# An antibody Fv against N(4)-acetylcytidine amidohydrolase

A surface that mixes hydrophobic and charged side chains poses two problems at once: a binder has to cover the greasy parts while compensating any polar group it takes away from water. The site considered here, on N(4)-acetylcytidine amidohydrolase from Yersinia pseudotuberculosis serotype IB, was of this kind. All structures and binding effects described here were predicted by computation, and none was measured.

Target sequence: MNREITFFGRFEADILADRKTITIRDSSESDFRSGEVLRVCRNEDGVFFCHIKVKSVTPVTLDGLSERHAEQENMSLDELKKVIKAIYPGLDRFYVIEFTRC

Starting Fv: VH: EVQLVQSGAEVKKPGSSVKVSCKASGGLDAGYVVSWVRQAPGQGLEWMGVIDMLWDETNYAQKFQGRVTITADESTSTAYMELSSLRSEDTAVYYCARQRQWGDKEQYWGQGTLVTVSS VL: NFMLTQPHSVSESPGKTVTISCTRSSGRIHRRALQWYQQRPGSAPTTVIYEGTKRASGVPDRFSGSIDSSSNSASLTISGLKTEDEADYYCQSGDDSTYVYVFGGGTKLTVL

Predicted starting complex, target first:
């Protein structure tokens, strides 16, 4: 059984259109492996909407996030940092999960 | 420990408005949503709407569309629900509930605010 | 556009087990958007189960939640019933298509 990963429902269209190709997670979601296929579900209700294949998992700090990360997230860098702070208050150790829709 | 403390009971005349407050002791930042729920005497729970602090969005049950306004003030950790054009059937206990919108989504409830609409 | 149907009342003796059902009328029931609340007379509701199966803080492990996809229903199970479990119980689920959240009608649990 493939493991699951969730995204806010508002990101579903961006993921399906390949406009969002990374996600930033804390250590609890840092053990996915390159080549692993994940079931993607909406955060709000758990509804499955696609599969993704993990390309890489790379550590990063909040200050280490770049304009390239923001581009891959399909948002501004300021917006990206705001969202991460809201999701993970008080944390500074993150992981960039790069993926392709499959 | 999270506590949601709501404003006191109110008695209102038909046609007026009421604004209920809900202060969250654990804070009310962009990572939270606040829902409003009411319960008429002897009746069940009825969802009214929600405010999403991260995306600055509100969503209201169709029944209340046009009469309800939900707002929040992050600096005071307080959410508000305003219901206009009150009628006798709006007599109810009004509750707020708060949860994280990501991660562990356990809901915490306020103590309730009785609003009585009578002439 | 959907309803959550609960039995109006259930009763059982202390020490026994009761199960309260919550059936969704249309559309699929989704675990992460499914909650159970307890409301004692004169009190605000409190969360018992959230995300379908997780116990809220302070809730004894004799309370459990489950989902049955084949019957499109959720269940709250209370084992080792105590008189303090006597309360009204509500399920809640969301509507993915209209962003409208729905409560079941509530179930009065009597412990005899």
């Amino acid at each position: 059984m493939n493991r699951e990963i969730t995204f806010f429902g508002r990101f579903e269209a961006d993921i399906l259109a390949d406009r969002k190709t990374i996600t930033i997670r804390d250590s609890s979601e840092s053990d996915f492996r390159s080549g692993e296929v994940l079931r993607v579900c909406r955060n709000e209700d758990g509804v499955f909407f696609c599969h993704i294949k993990v390309k890489s998992v790379t550590p990063v700090t909040l200050d280490g996030l770049s304009e390239r990360h923001a581009e891959q997230e399909n948002m501004s860098l300021d917006e990206l940092k705001k969202v991460i702070k809201a999701i993970y208050p008080g944390l500074d150790r993150f992981y960039v999960i790069e993926f392709t829709r499959c | 420990e999270v506590q949601l403390v709501q404003s006191g009971a109110e008695v209102k005349k038909p046609g007026s408005s009421v604004k209920v407050s809900c202060k969250a002791s654990g804070g009310l930042d962009a990572g939270y949503v606040v829902s409003w729920v009411r319960q008429a005497p002897g009746q069940g729970l009825e969802w009214m709407g929600v405010i999403d602090m991260l995306w600055d969005e509100t969503n209201y049950a169709q029944k209340f569309q046009g009469r309800v306004t939900i707002t929040a003030d992050e600096s005071t950790s307080t959410a508000y629900m305003e219901l206009s054009s009150l009628r006798s059937e709006d007599t109810a206990v009004y509750y707020c509930a708060r949860q994280r919108q990501w991660g562990d989504k356990e809901q915490y409830w306020g103590q309730g605010t009785l609003v009585t609409v009578s002439s | 556009n959907f309803m959550l149907t609960q039995p109006h009342s259930v009763s059982e003796s202390p020490g026994k087990t009761v199960t309260i059902s919550c059936t969704r009328s249309s559309g699929r029931i989704h675990r992460r958007a499914l909650q159970w609340y307890q409301q004692r007379p004169g009190s605000a509701p409190t969360t018992v189960i959230y995300e379908g199966t997780k116990r809220a803080s302070g809730v004894p492990d004799r309370f459990s939640g489950s989902i049955d996809s084949s019957s499109n229903s959720a269940s709250l199970t209370i084992s080792g019933l105590k008189t303090e479990d006597e309360a009204d119980y509500y399920c809640q689920s969301g509507d993915d298509s209209t962003y409208v959240y729905v409560f079941g009608g509530g179930t009065k649990l009597t412990v005899l």

Numbering is sequential along each chain, with no antibody scheme applied. Antibody residues are labelled heavy or light, and unlabelled ones belong to the target.

At the start, heavy L54, W55 and W102 gathered around the target's F8, on a patch that included F7, F11, V83 and I87. Heavy E57 paired with R10, while the light chain faced an acidic loop running from N43 to V47. Each variant was built on and compared with the template, the best design so far, which was initially this Fv.

## The hydrophobic patch and its rim

Heavy W55Q + W102I made predicted binding far weaker. Heavy W55 had covered F8, R10, F11 and V83, and heavy W102 had lain against F7, F8, R25, N43 and I87. Without them the Fv could not be placed reliably, probably because the smaller side chains could not replace two broad indole rings.

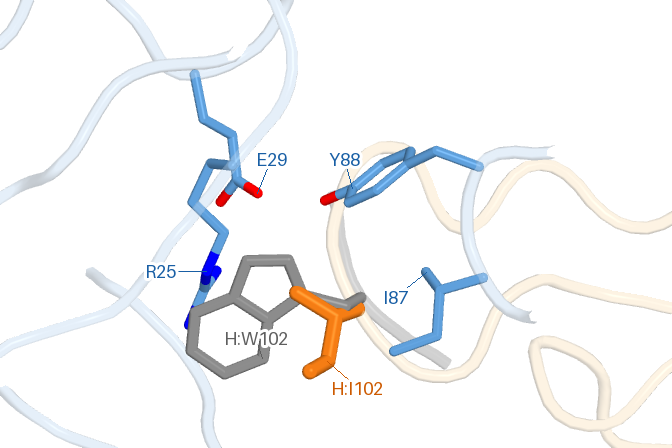
Heavy W102I near target R25, I87 and Y88, with the old binder overlaid on the new pose, the old side chain gray, the new one orange and target residues blue. The close-ups each come from a single predicted structure, whose polar contacts are dashed; the discussion ignores those that don't recur across predictions.

With heavy W55Q + light A33N, the modelled interaction also got far weaker. The glutamine kept only R10 of the tryptophan's partners, and heavy E57 lost its salt bridge to that arginine. Light A33 had rested on D45, whereas the asparagine only grazed E44 and D45. Lost hydrophobic cover was a likely cause, though either substitution could have contributed.

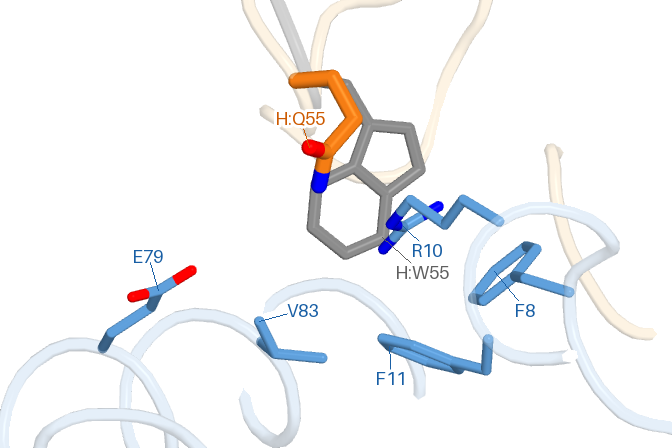
Heavy W55Q with target F8, R10, F11 and V83.

Heavy E57Q + W102Y left predicted binding about the same. The neutral glutamine gave up the R10 salt bridge, and the tyrosine retained only F8 and I87. The pose shifted, however, bringing heavy L54 onto K82 and letting light R28 and H30 hydrogen-bond to the acidic loop's backbone. These gains may have offset the losses, but the template stayed.

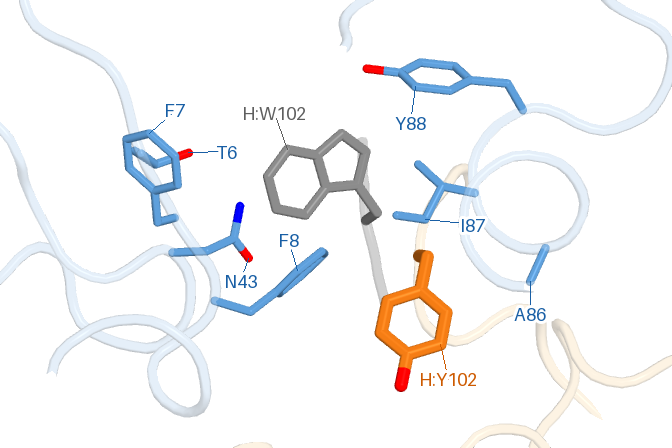
Heavy W102Y with target F7, F8, N43 and I87.

Heavy E57Y + light R32T was predicted to be very harmful. The tyrosine exchanged the R10 salt bridge for a glancing contact with E44. Light R32 had hydrogen-bonded to the backbone and side chain of N43 and leaned on G46, while the short threonine merely brushed G46. Since the previous variant had tolerated losing the salt bridge, suspicion fell on the missing arginine or the added tyrosine.

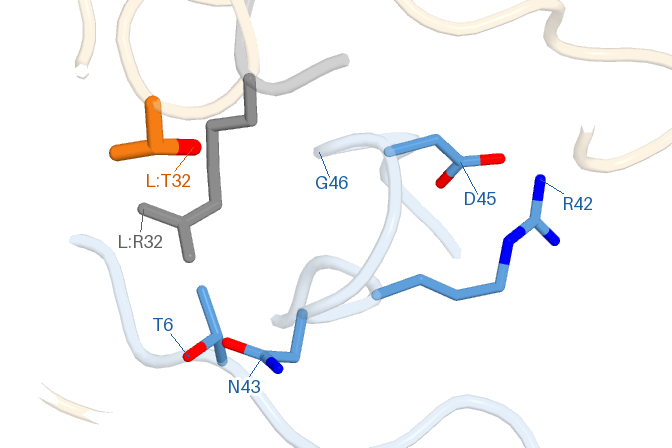
Light R32T with target N43, D45 and G46.

## Around E44 and D45

Heavy A30S + D52R was predicted to improve binding, and this variant became the template. The serine, like the alanine, hardly reached A86. Heavy D52 had lacked a steady partner, and the arginine just reached E44, a charge reversal that plausibly suited the acidic loop. Elsewhere, heavy W55 gained a hydrogen bond to E79, light Y101 gained one to the E44 backbone, and light R32 traded its N43 bonds for a salt bridge with E4. The substituted residues' own contacts explained little.

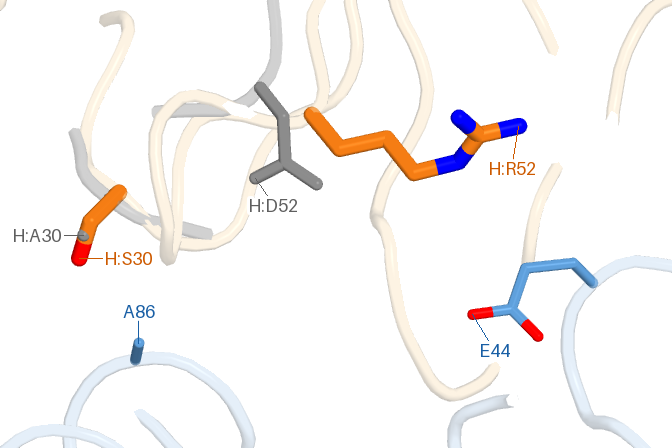
Heavy A30S and D52R with target E44 and A86.

Predicted binding was weaker with light R31D + Y99R. The aspartate lost a marginal contact with E4. Light Y99 had spread over G9, R42 and E44, and the arginine replaced that packing with a salt bridge to E44. Meanwhile heavy L54 left F8 and V83, and heavy R100 released the A86 backbone. The new ion pair apparently did not cover these costs.

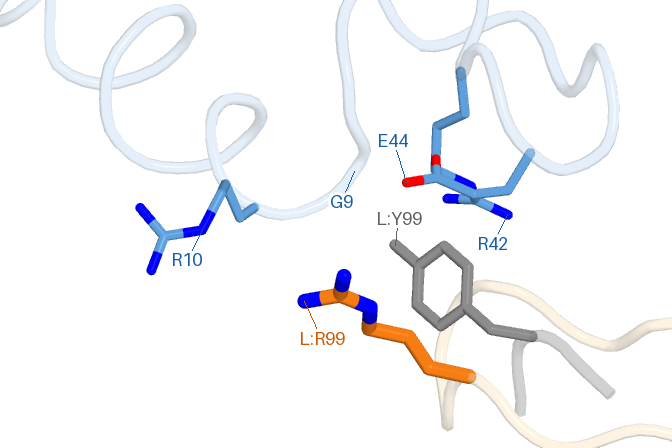
Light Y99R with target G9, R42 and E44.

Heavy Q101D + light H30R made the modelled interaction stronger, and both substitutions were carried forward. The arginine kept the histidine's packing against D45 and V47, dropped G46 and added a salt bridge to D45, despite lying near the positive R42. The aspartate exchanged the glutamine's F8 contact for a backbone hydrogen bond to N43, close to the negative E44. Heavy R52 now formed a salt bridge with E44, although heavy E57 lost its own with R10. Pairing both loop carboxylates may have outweighed the repulsions.

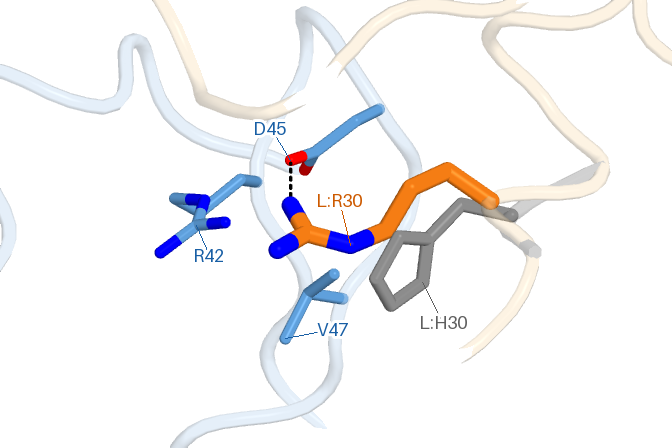
Light H30R with target R42, D45 and V47, the old binder overlaid on the new pose.

Heavy R52M + light D96S was predicted to impair binding. The uncharged methionine lost the arginine's packing and salt bridge at E44, and light R30 lost its bridge to D45. Light D96 had only skirted R42 and D45, whereas the serine hydrogen-bonded to both. That looked locally favorable, leaving the methionine as the likelier liability.

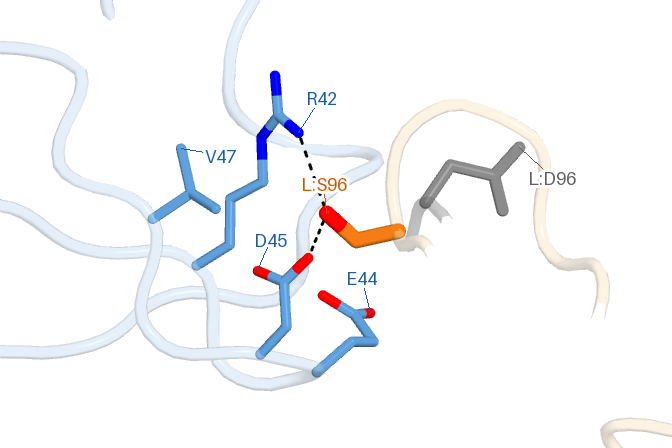
Light D96S with target R42, E44 and D45.

Light R30Y + D96S was predicted to be harmless but no improvement, so the template was kept. The tyrosine preserved packing against D45 and V47 without the arginine's salt bridge. The serine settled against E44 and D45 and hydrogen-bonded to the latter, so a gain and a loss may have cancelled.

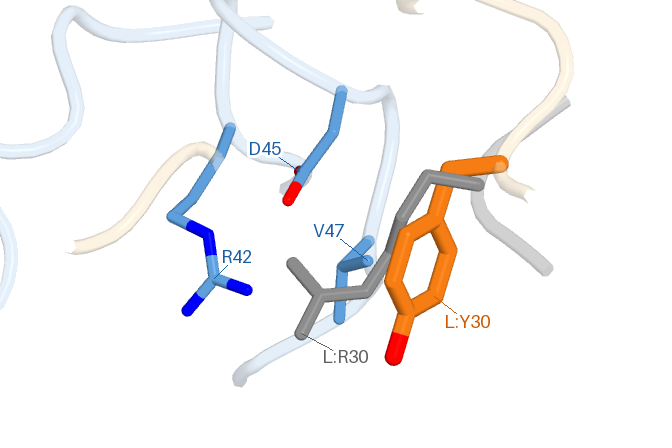
Light R30Y with target R42, D45 and V47.

The modelled interaction got far weaker with light R30V + S97T. Light R30 had engaged D45 and V47, and light S97 had touched E44. Valine may have been too short to reach the loop, or threonine's extra methyl may have crowded it, but no dependable pose emerged to settle the question.

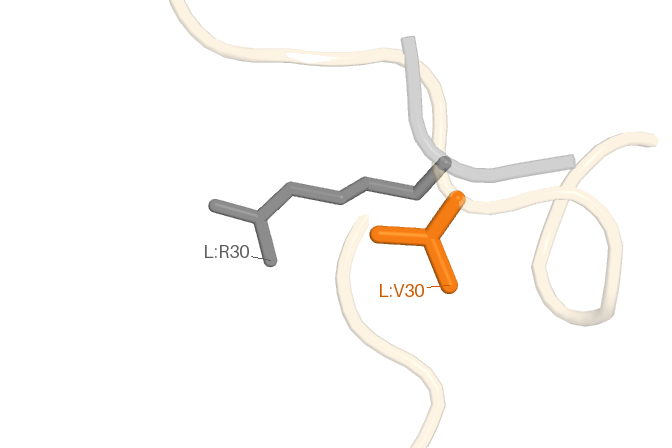
Light R30V, the old binder overlaid on the new pose, with no target residue near enough to draw.

Heavy R52M + light A33S was predicted to impair binding severely. The serine sat on D45 as the alanine had. The methionine again found no steady partner, and the salt bridges from heavy R52 to E44 and from light R30 to D45 both disappeared. The repetition pointed to heavy R52 as important, although the contacts did not explain the size of this drop.

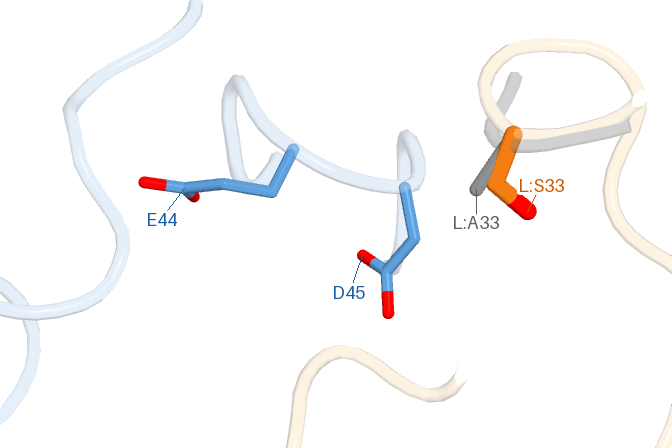
Light A33S with target E44 and D45.

## Across the patch and the loop

Heavy W55E + light Y99Q gave far weaker predicted binding. The glutamate held none of the tryptophan's contacts with F8, R10 and V83, and the glutamine scarcely met E44, where the tyrosine had packed. Heavy R52 also lost E44, and heavy L54 lost F8. A carboxylate is costly to bury against hydrophobic residues, which probably contributed even with R10 on the rim.

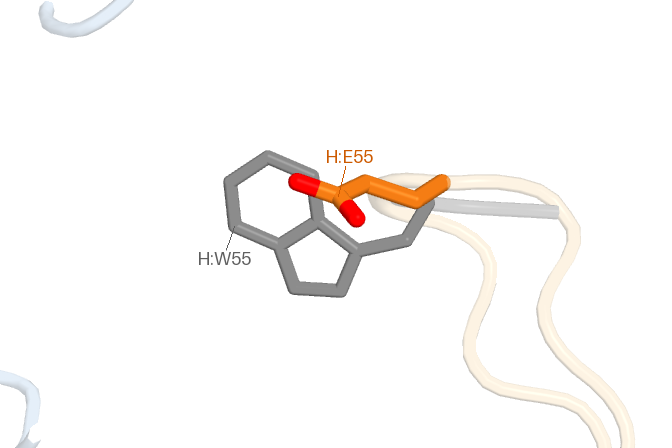
Heavy W55E, the old binder overlaid on the new pose, with no target residue within drawing range.

Light A33S + D96S was predicted to be helpful and gave the next template. Light S33 kept the alanine's contact with D45. Light S96, replacing a loosely engaged aspartate, hydrogen-bonded to R42 and D45, bonded to D45 through its backbone too, and packed against E44 and D45. Heavy R52 kept its salt bridge, and heavy E57 regained R10. A small neutral hydroxyl presumably approached the acidic loop more easily than a carboxylate, though neither serine was tested alone.

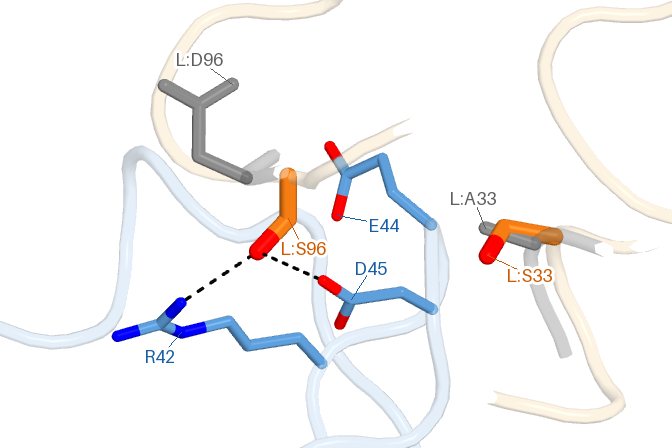
Light D96S and A33S with target R42, E44 and D45.

With heavy G31I + light R32N, the modelled interaction got weaker. The isoleucine packed against A86 and I87, where glycine had barely reached A86, but heavy L54 and R100 lost their hold on A86 and heavy W102 lost R25. The asparagine kept the arginine's D45 and G46 contacts but not its hydrogen bond to the N43 backbone. Either that loss or displacement by the added bulk could have been responsible.

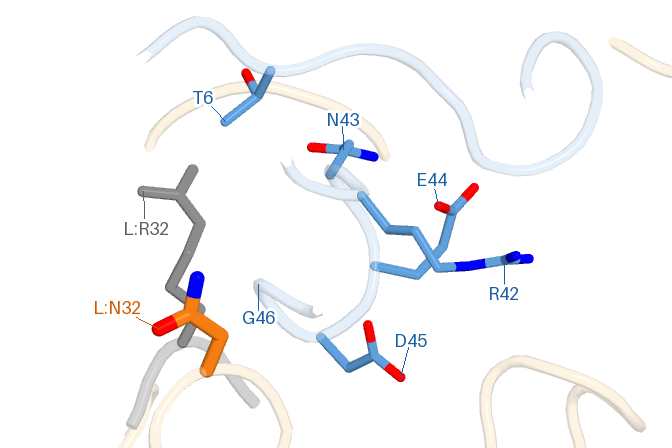
Light R32N with target N43, D45 and G46.

Heavy G31I + W55E was predicted to be very harmful, and the complex had no reliable geometry. The glycine had offered little contact, but the tryptophan had covered F8, R10, F11 and V83. Because the isoleucine had been accommodated in the previous pose, replacing the indole with a charge seemed the larger problem.

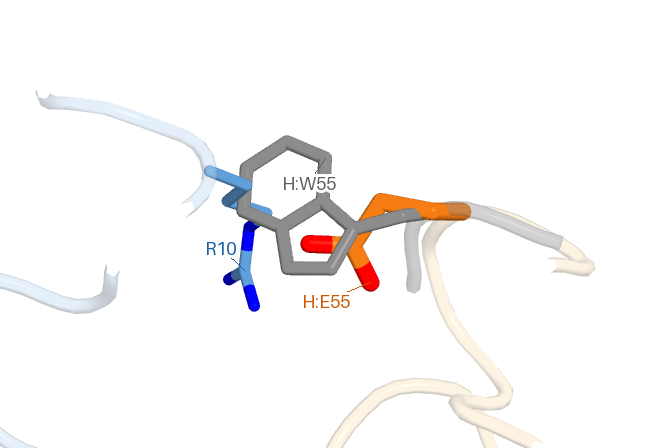
Heavy W55E with target R10, the old binder overlaid on the new pose.

Predicted binding was far weaker for heavy R52N + W102M, which also could not be placed with confidence. It removed both the arginine paired with E44 and the ring lying against F7, F8, R25, N43 and I87. Asparagine carries no charge and methionine has no flat face, so both regions plausibly suffered.

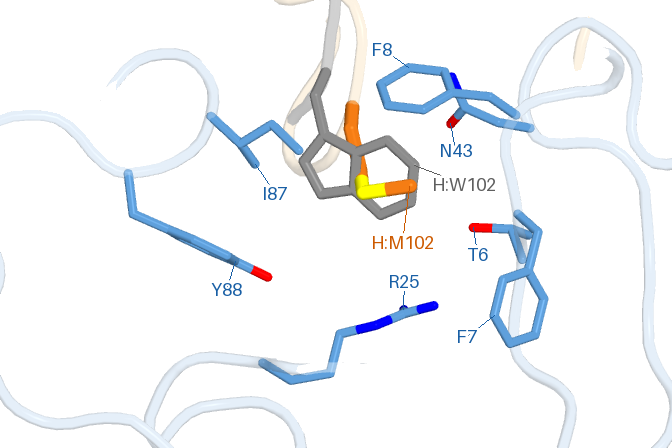
Heavy W102M with target F7, F8, R25, N43 and I87.

Heavy D101L + light R28S left the modelled interaction essentially unchanged and was not adopted. The leucine lay on F8 as the aspartate had, and light position 28 had no steady partner before or after. Heavy R52 lost its E44 salt bridge, heavy L54 lost F8 and heavy W55 lost F11, while heavy R100 gained P89. A more hydrophobic neighbor for F8 may have compensated.

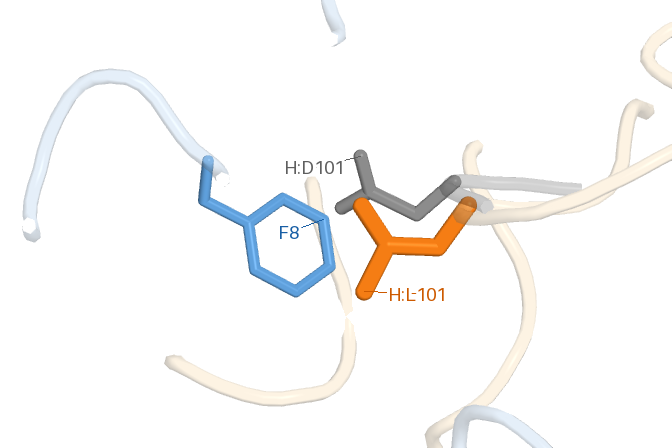
Heavy D101L with target F8.

## The whole interface

The best design carried heavy A30S + D52R + Q101D and light H30R + A33S + D96S. Its predicted binding was far stronger than that of the starting Fv, and its interface was modelled with confidence.

Final Fv: VH: EVQLVQSGAEVKKPGSSVKVSCKASGGLDSGYVVSWVRQAPGQGLEWMGVIRMLWDETNYAQKFQGRVTITADESTSTAYMELSSLRSEDTAVYYCARQRDWGDKEQYWGQGTLVTVSS VL: NFMLTQPHSVSESPGKTVTISCTRSSGRIRRRSLQWYQQRPGSAPTTVIYEGTKRASGVPDRFSGSIDSSSNSASLTISGLKTEDEADYYCQSGDSSTYVYVFGGGTKLTVL

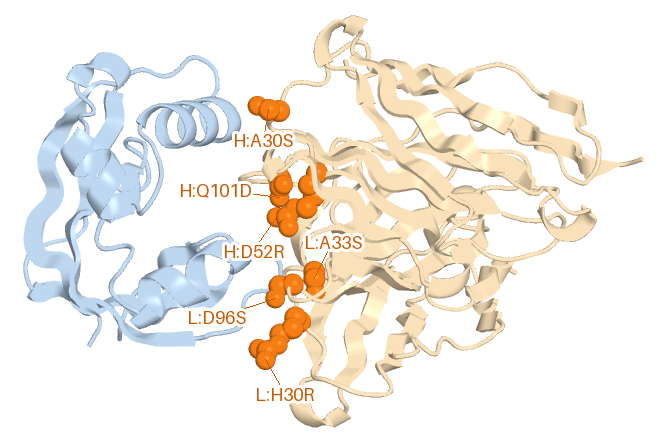
The final complex, with the target pale blue, the binder pale orange and side chains that differ from the start as orange spheres.

On the hydrophobic patch, the predictions favored large aromatics at heavy 55 and 102, supported by heavy L54 and by heavy R100's hydrogen bond to the A86 backbone. Every variant lacking heavy W55 had far weaker predicted binding. At heavy 102, a variant with tyrosine was tolerated, unlike those with isoleucine or methionine. Heavy 101 accepted aspartate or leucine, and the heavy E57 salt bridge appeared dispensable.

Along the acidic loop, they favored arginine at heavy 52 and light 32, arginine or perhaps tyrosine at light 30, tyrosine at light 99, and small neutral residues at light 33 and 96. Since all substitutions came in pairs, these preferences remained inferences. Together they argued against putting polar or acidic side chains in place of heavy W55, giving up the ring at heavy 102, and swapping the loop-facing arginines for short neutral residues.